Nanobody swaps at the interface with CutA

The nanobody covers a mixed surface on the cation tolerance protein CutA from Opitutaceae: the end of a helix and the loop that follows it, strands bearing aromatic and acidic side chains, and a polar stretch near the N-terminus.

Target sequence: MRLGWTTLSERADAEKLARAAVAQGLAACVKIEGPICSVYRWQGKVEEALEYRLCFKLLPEHSAALEALVHRLHPYDIPEWVCVDAAQISEKYLSWAQQPC

Starting nanobody: QVQLVESGGGLVQAGDSLRLSCAASGRTFSKYSYGWFRQALGKEREFVAVINSTNGRTYYTDSVKGRFTISRDNAKNTVYLQMNSLKPEDTAVYYCARVTIIRATATNAILEIEYWGQGTQVTVSS

Predicted complex (target, then binder):
Amino acid sequence: MRLGWTTLSERADAEKLARAAVAQGLAACVKIEGPICSVYRWQGKVEEALEYRLCFKLLPEHSAALEALVHRLHPYDIPEWVCVDAAQISEKYLSWAQQPC
Amino acid sequence: QVQLVESGGGLVQAGDSLRLSCAASGRTFSKYSYGWFRQALGKEREFVAVINSTNGRTYYTDSVKGRFTISRDNAKNTVYLQMNSLKPEDTAVYYCARVTIIRATATNAILEIEYWGQGTQVTVSS
């Protein structure tokens, strides 16, 4: 199992992306968190913005297609997309995540 | 290398409409985001509108929202700015730009400018 993250500015965009990912079977579930405070450097200055964070729970075989969906629907030209592999996952949860949609 | 050539500027009266065009040279036009900026005499260049490369979403500065419409035609490698209900305060040199959208909200966008066009003058007389 893999976890993937992106962030974006509007909750409506977060909901649209999360629904598309689940409906297309690319993520088993998506957690929407926010608002969060993002701190970043822009043009030599440290700036802050409120955003929403999405955590996708996905099987590795869906990773390329899910990344493509994120880039297709994301409001930014350079969206964050960071993934990690789960070190451990409970057997029952993995079995559920592997069910076809 | 990309070249951006604006056209459609001119002298008009308040309440008139104009359509600006920006022809982009080179391949991969549809891959990139484009925007319009303007610079009035004695002022800084300001953001007007931007259209996203992938999903075609548009963002506008508040002063033009509802009056201006940005669009693109990927077959013609062209970006447009339809300007309706023009006001004297819309008088400026209008610049097309190829941009990267770093962050966008409904009312604002943070843009990295990759290439500027040379500009076209729009003058709105009262």

All structures and binding changes described here are computational predictions, not experimental observations. Residues are numbered sequentially along each chain rather than by an antibody scheme. Each mutant is made from and compared with the parent sequence, meaning the best design up to that point.

1. E112N removes the charge from a CDR3 glutamate that only grazes the target's Trp42. The calculation rates the mutant about level with the parent sequence, which stays as it is. Asn112 rests more fully against the tryptophan ring, but that contact appears to bring no net benefit.

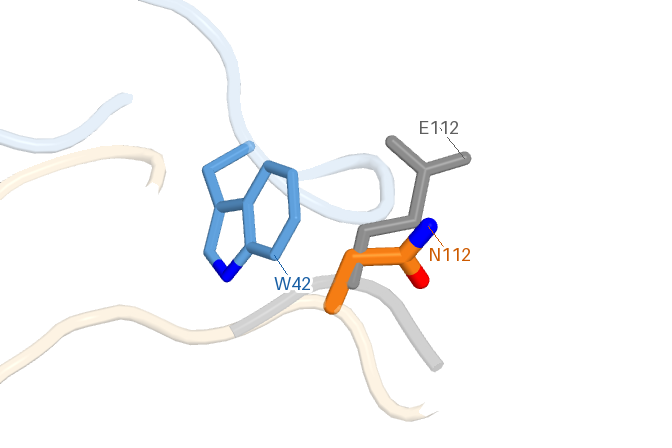
E112N beside the target's Trp42, with the old side chain in gray, the new one in orange and target residues in blue. Only one of the repeated predictions is pictured each time, with dashes for its possible hydrogen bonds; the description keeps to bonds found in a majority of the models.

2. T54R puts a long, positive side chain in place of a CDR2 threonine that leans on the target's Arg72. The swap is favored by the calculation and is carried forward. Arg54 forms a salt bridge with the target's Asp77 and hydrogen-bonds to the backbone of His71, His74 and Tyr76. Backbone carbonyls exposed at a helix end suit arginine well, which probably contributes to the gain. Elsewhere, the binder's Ile110 gains contact with the target's Tyr40, while its Ser53 loses a hydrogen bond to Asp77.

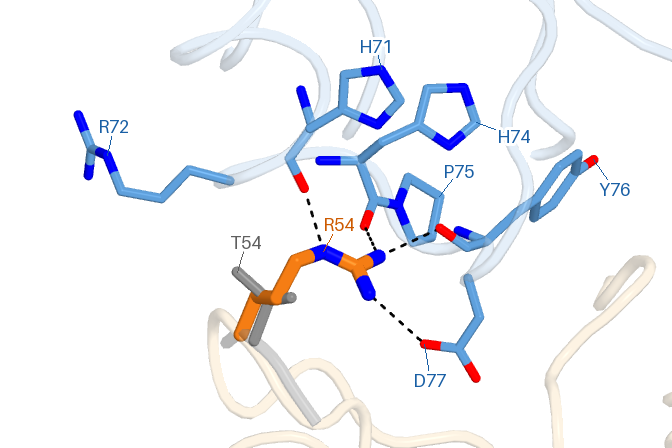
T54R with the target's His71, Arg72, His74, Pro75, Tyr76 and Asp77.

3. N55A trims a CDR2 asparagine that hydrogen-bonds to the target backbone at Arg72, Leu73 and His74. The calculation has no clear preference, and the swap is not kept. Ala55 merely brushes Arg72, and the binder's Asn52 loses its bond to the backbone of the target's Pro75. These bonds seem to be worth little overall, perhaps because polar groups must shed water to form them.

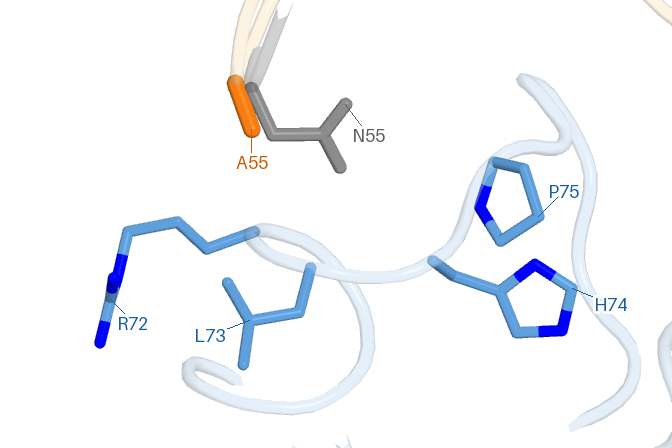
N55A near the target's Arg72, Leu73, His74 and Pro75.

4. R103G deletes a CDR3 side chain that lies against the target's Tyr40 and Tyr76 and forms a salt bridge with Glu51. This mutant is strongly disfavored by the calculation. It cannot be placed reliably on the target. Arg103 is likely an anchor, supplying both aromatic contact and charge pairing, and glycine may also loosen the loop.

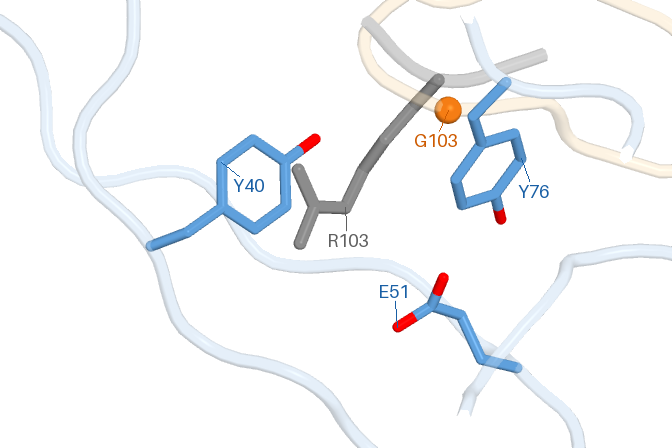
R103G with the target's Tyr40, Glu51 and Tyr76.

5. I110H introduces a polar ring where a CDR3 isoleucine makes nonpolar contact with the target's Tyr40 and Trp42. The calculation favors this mutant, which becomes the parent sequence. His110 stays against both rings and adds hydrogen bonds to Tyr40, Trp42 and Glu47, although the backbone of the binder's Ala106 loses its bond to the target's Glu10. Tyrosine and tryptophan have polar edges as well as flat faces, and histidine plausibly suits both features.

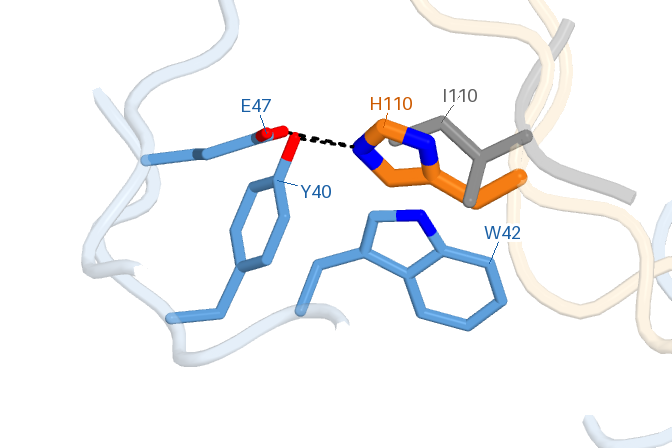
I110H beside the target's Tyr40, Trp42 and Glu47.

6. I101M changes a CDR3 isoleucine that sits against the target's Tyr76 and Asp77 while its backbone hydrogen-bonds to Asp77. The calculation disfavors the swap by a wide margin. Met101 keeps the backbone bonds but loses the close fit to both residues, suggesting that a flexible, unbranched chain cannot stand in for isoleucine's shape.

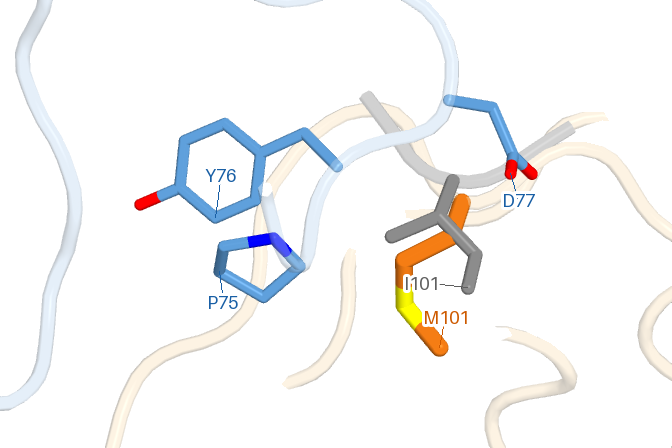
I101M with the target's Pro75, Tyr76 and Asp77.

7. N55Q lengthens the CDR2 amide that bonds to the target backbone at Arg72, Leu73 and His74. The swap is favored and joins T54R and I110H in the parent sequence. Gln55 gives up those bonds and settles against Leu73. The binder's Arg54 gains contact with the target's Arg72 and a bond to the Pro75 backbone, and its Ala106 regains the bond to Glu10, while its Tyr59 loses a bond to the target's Asp13. The benefit may come from better seating of the whole loop as much as from glutamine itself.

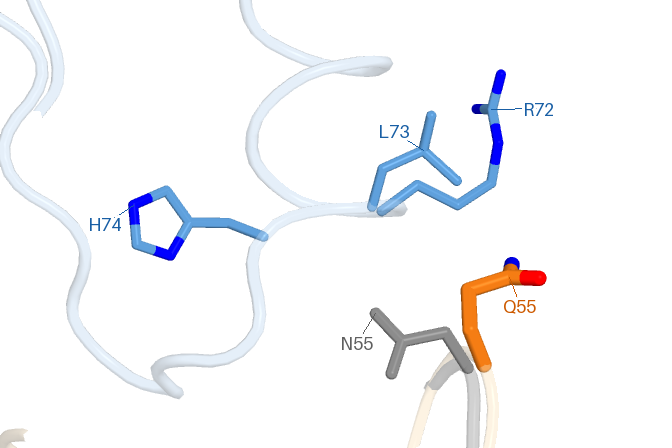
N55Q near the target's Arg72, Leu73 and His74.

8. S33M places a larger, nonpolar side chain in CDR1, where serine hydrogen-bonds to the target's Asp77. It is heavily disfavored by the calculation, and no dependable arrangement of the complex emerges. Methionine cannot replace the hydroxyl's bond and probably crowds the aspartate.

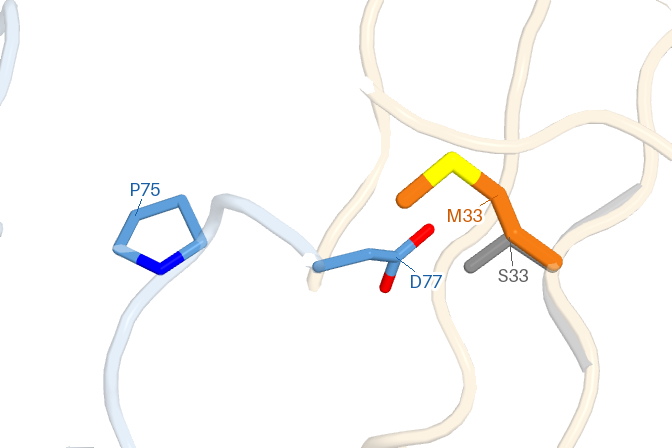
S33M laid onto the parent sequence's pose, with the target's Pro75 and Asp77.

9. L111I shifts the branch point of a CDR3 side chain that has only glancing contact with the target's Trp42. The calculation disfavors the mutant. Ile111 remains just as peripheral. The binder's Arg57 gains contact with the target's Pro75, and its Thr105 with Ala49 and Glu51, while its Ala106 loses the bond to Glu10. These mixed changes do not clearly explain the result.

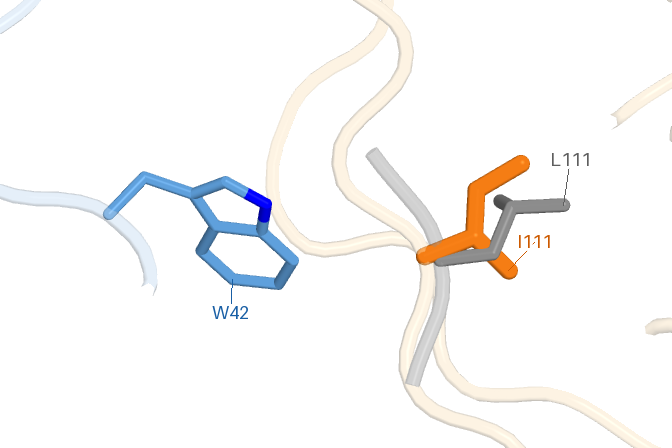
L111I beside the target's Trp42.

10. I102R brings a charge to a CDR3 position that nestles against the target's Trp42 and Ile78. This swap is disfavored. Arg102 touches the same residues, so the contacts alone give no reason. One possibility is the cost of holding a charge against a nonpolar patch without an acidic partner.

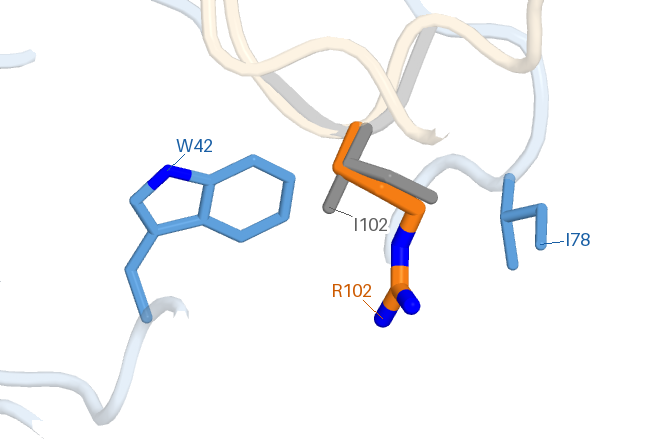
I102R with the target's Trp42 and Ile78.

11. I101T substitutes a smaller, polar, branched residue for the isoleucine that contacts the target's Tyr76 and bonds through its backbone to Asp77. The calculation strongly disfavors it. The mutant's position on the target is too uncertain to assign contacts. Branching alone appears insufficient, and the site probably needs isoleucine's nonpolar bulk too.

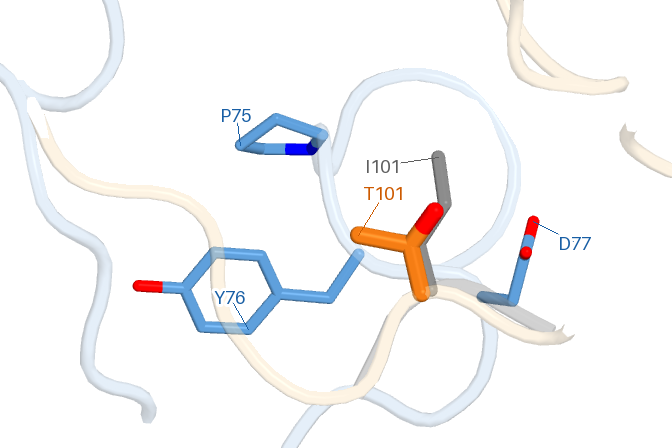
I101T near the target's Pro75, Tyr76 and Asp77.

12. Q55R makes the CDR2 residue resting on the target's Leu73 longer and positively charged. Relative to the parent sequence, the mutant is disfavored. Arg55 keeps the leucine contact but comes close to the target's Lys16, so repulsion between like charges is the likely cost.

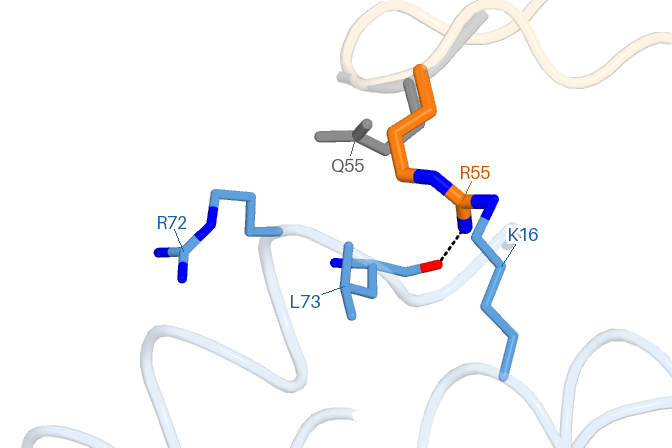
Q55R with the target's Lys16, Arg72 and Leu73.

13. I101V takes a single carbon from the isoleucine lying against the target's Tyr76 and Asp77. The swap is sharply disfavored by the calculation. Val101 retains the contact and backbone bonds with Asp77 but no longer reaches Tyr76. The binder's Arg54 and Tyr59 also lose their interactions with the target's Pro75, although its Ser53 regains a bond to Asp77. Together with the methionine and threonine results, this suggests a site closely matched to isoleucine in length and shape.

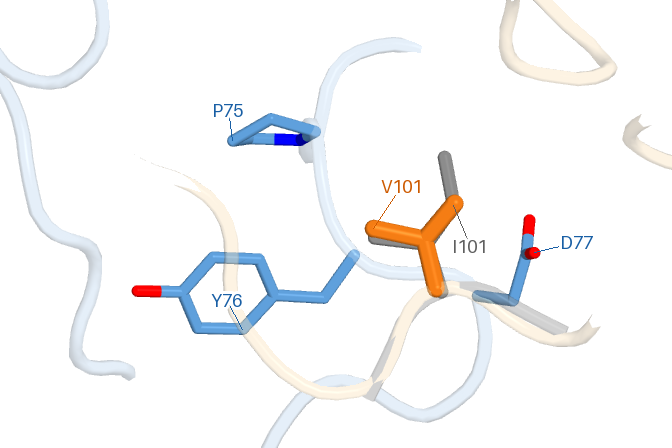
I101V beside the target's Pro75, Tyr76 and Asp77.

14. R54F puts an aromatic ring in place of the CDR2 arginine that pairs with the target's Asp77, touches Arg72 and bonds to the backbone of His71, His74, Pro75 and Tyr76. The calculation disfavors the change. Phe54 keeps only the Arg72 contact, and the missing charge and hydrogen bond donors presumably account for the decline.

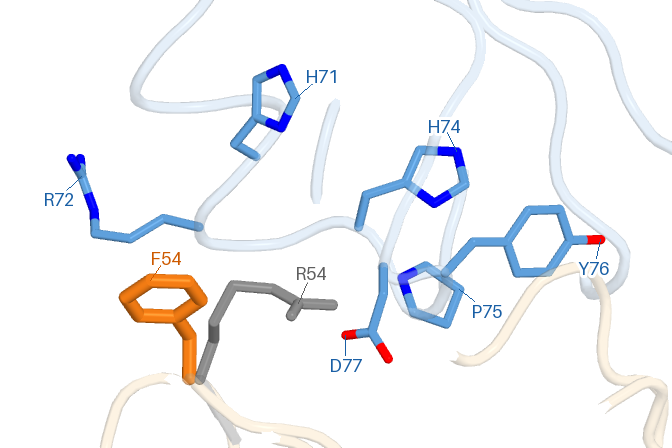
R54F with the target's His71, Arg72, His74, Pro75, Tyr76 and Asp77.

15. V99R adds length and positive charge to a CDR3 position that only skims the target's Asp77. This mutant is strongly disfavored, and the calculation finds no trustworthy way to seat it. A nearby acid does not guarantee a salt bridge, and there may simply be no room for arginine at the base of the loop.

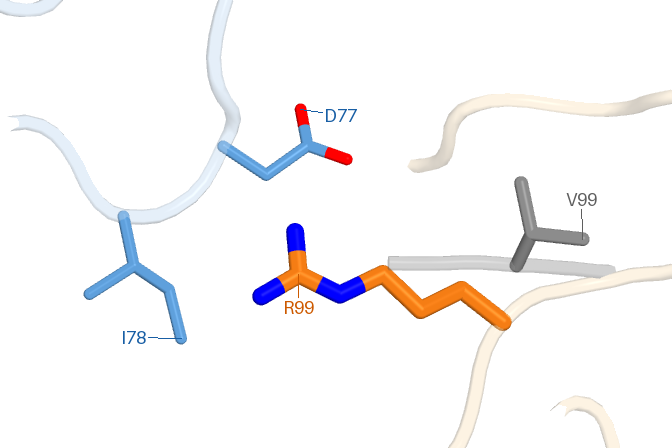
V99R laid onto the parent sequence's pose, with the target's Asp77 and Ile78.

16. V99M exchanges the same valine, at the fringe of the target's Asp77, for a longer, uncharged residue. The calculation disfavors it heavily. Met99 still makes little contact, but the binder's His110 loses its hydrogen bonds to the target's Tyr40 and Trp42, and its Ala106 loses the bond to Glu10. In return, the binder's Thr105 meets the target's Ala49 and Glu51, and its Asn108 bonds to Tyr40. Both swaps at this position are consistent with extra bulk distorting CDR3.

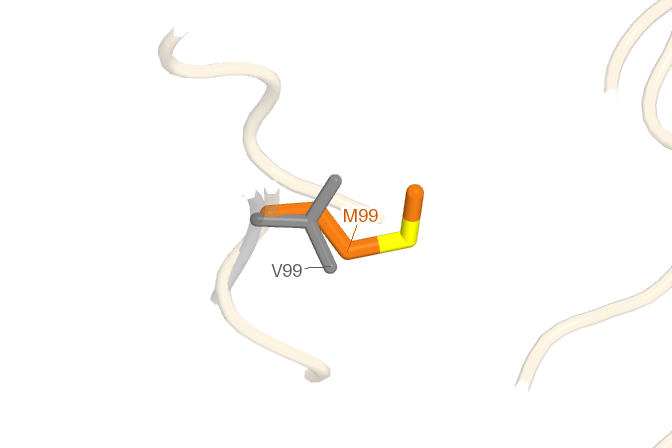
V99M, with no target residue close enough to be drawn.

17. R54I places a branched, nonpolar residue where arginine engages the target's Asp77, Arg72 and the neighboring backbone. The swap is disfavored by the calculation. Ile54 contacts only Arg72, and the binder's Asn52 loses its bond to the target's Pro75 backbone. As with threonine and phenylalanine, touching Arg72 seems a poor substitute for arginine's polar network.

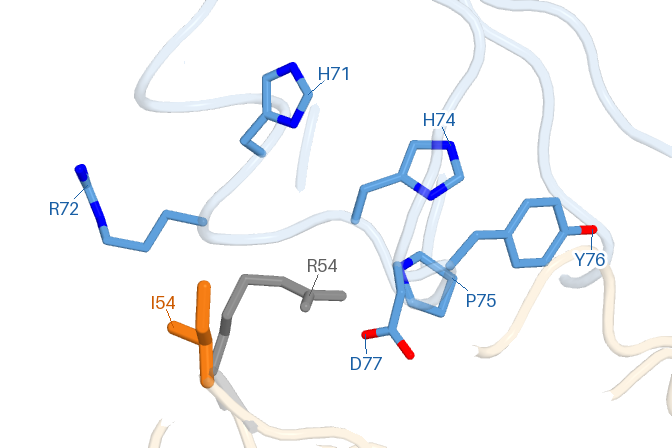
R54I near the target's His71, Arg72, His74, Pro75, Tyr76 and Asp77.

The best design overall is T54R+N55Q+I110H. The calculation strongly favors it over the starting nanobody and predicts its interface with confidence.

Final sequence: QVQLVESGGGLVQAGDSLRLSCAASGRTFSKYSYGWFRQALGKEREFVAVINSRQGRTYYTDSVKGRFTISRDNAKNTVYLQMNSLKPEDTAVYYCARVTIIRATATNAHLEIEYWGQGTQVTVSS

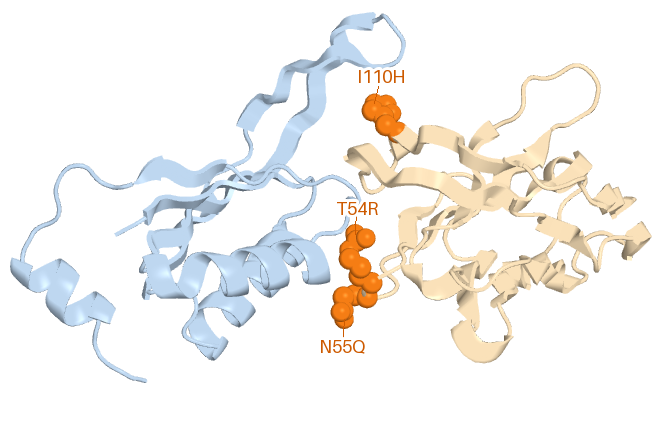
The whole final complex, with the target in pale blue, the binder in pale orange and the side chains that differ from the start as orange spheres.

The predictions favor a binder that closely surrounds the target's loop from His74 to Ile78, especially Asp77. On the binder, that means a small hydrogen bond donor at Ser33, arginine at 54 to pair with the acid and the adjacent backbone, and isoleucine at 101 to fit against Tyr76 while its backbone holds Asp77. At 55, neutral glutamine against the target's Leu73 is the best of the residues tried.

Over the target's strands, the predictions favor the binder's Arg103 spanning Tyr40, Tyr76 and Glu51, its nonpolar Ile102 against Trp42 and Ile78, and its His110 combining ring contact with hydrogen bonds. They weigh against longer side chains at binder positions 33 and 99, nonpolar replacements at 54, positive charge at 55 or 102, loss of the side chain at 103, and even conservative reshaping of Ile101 or, less severely, Leu111.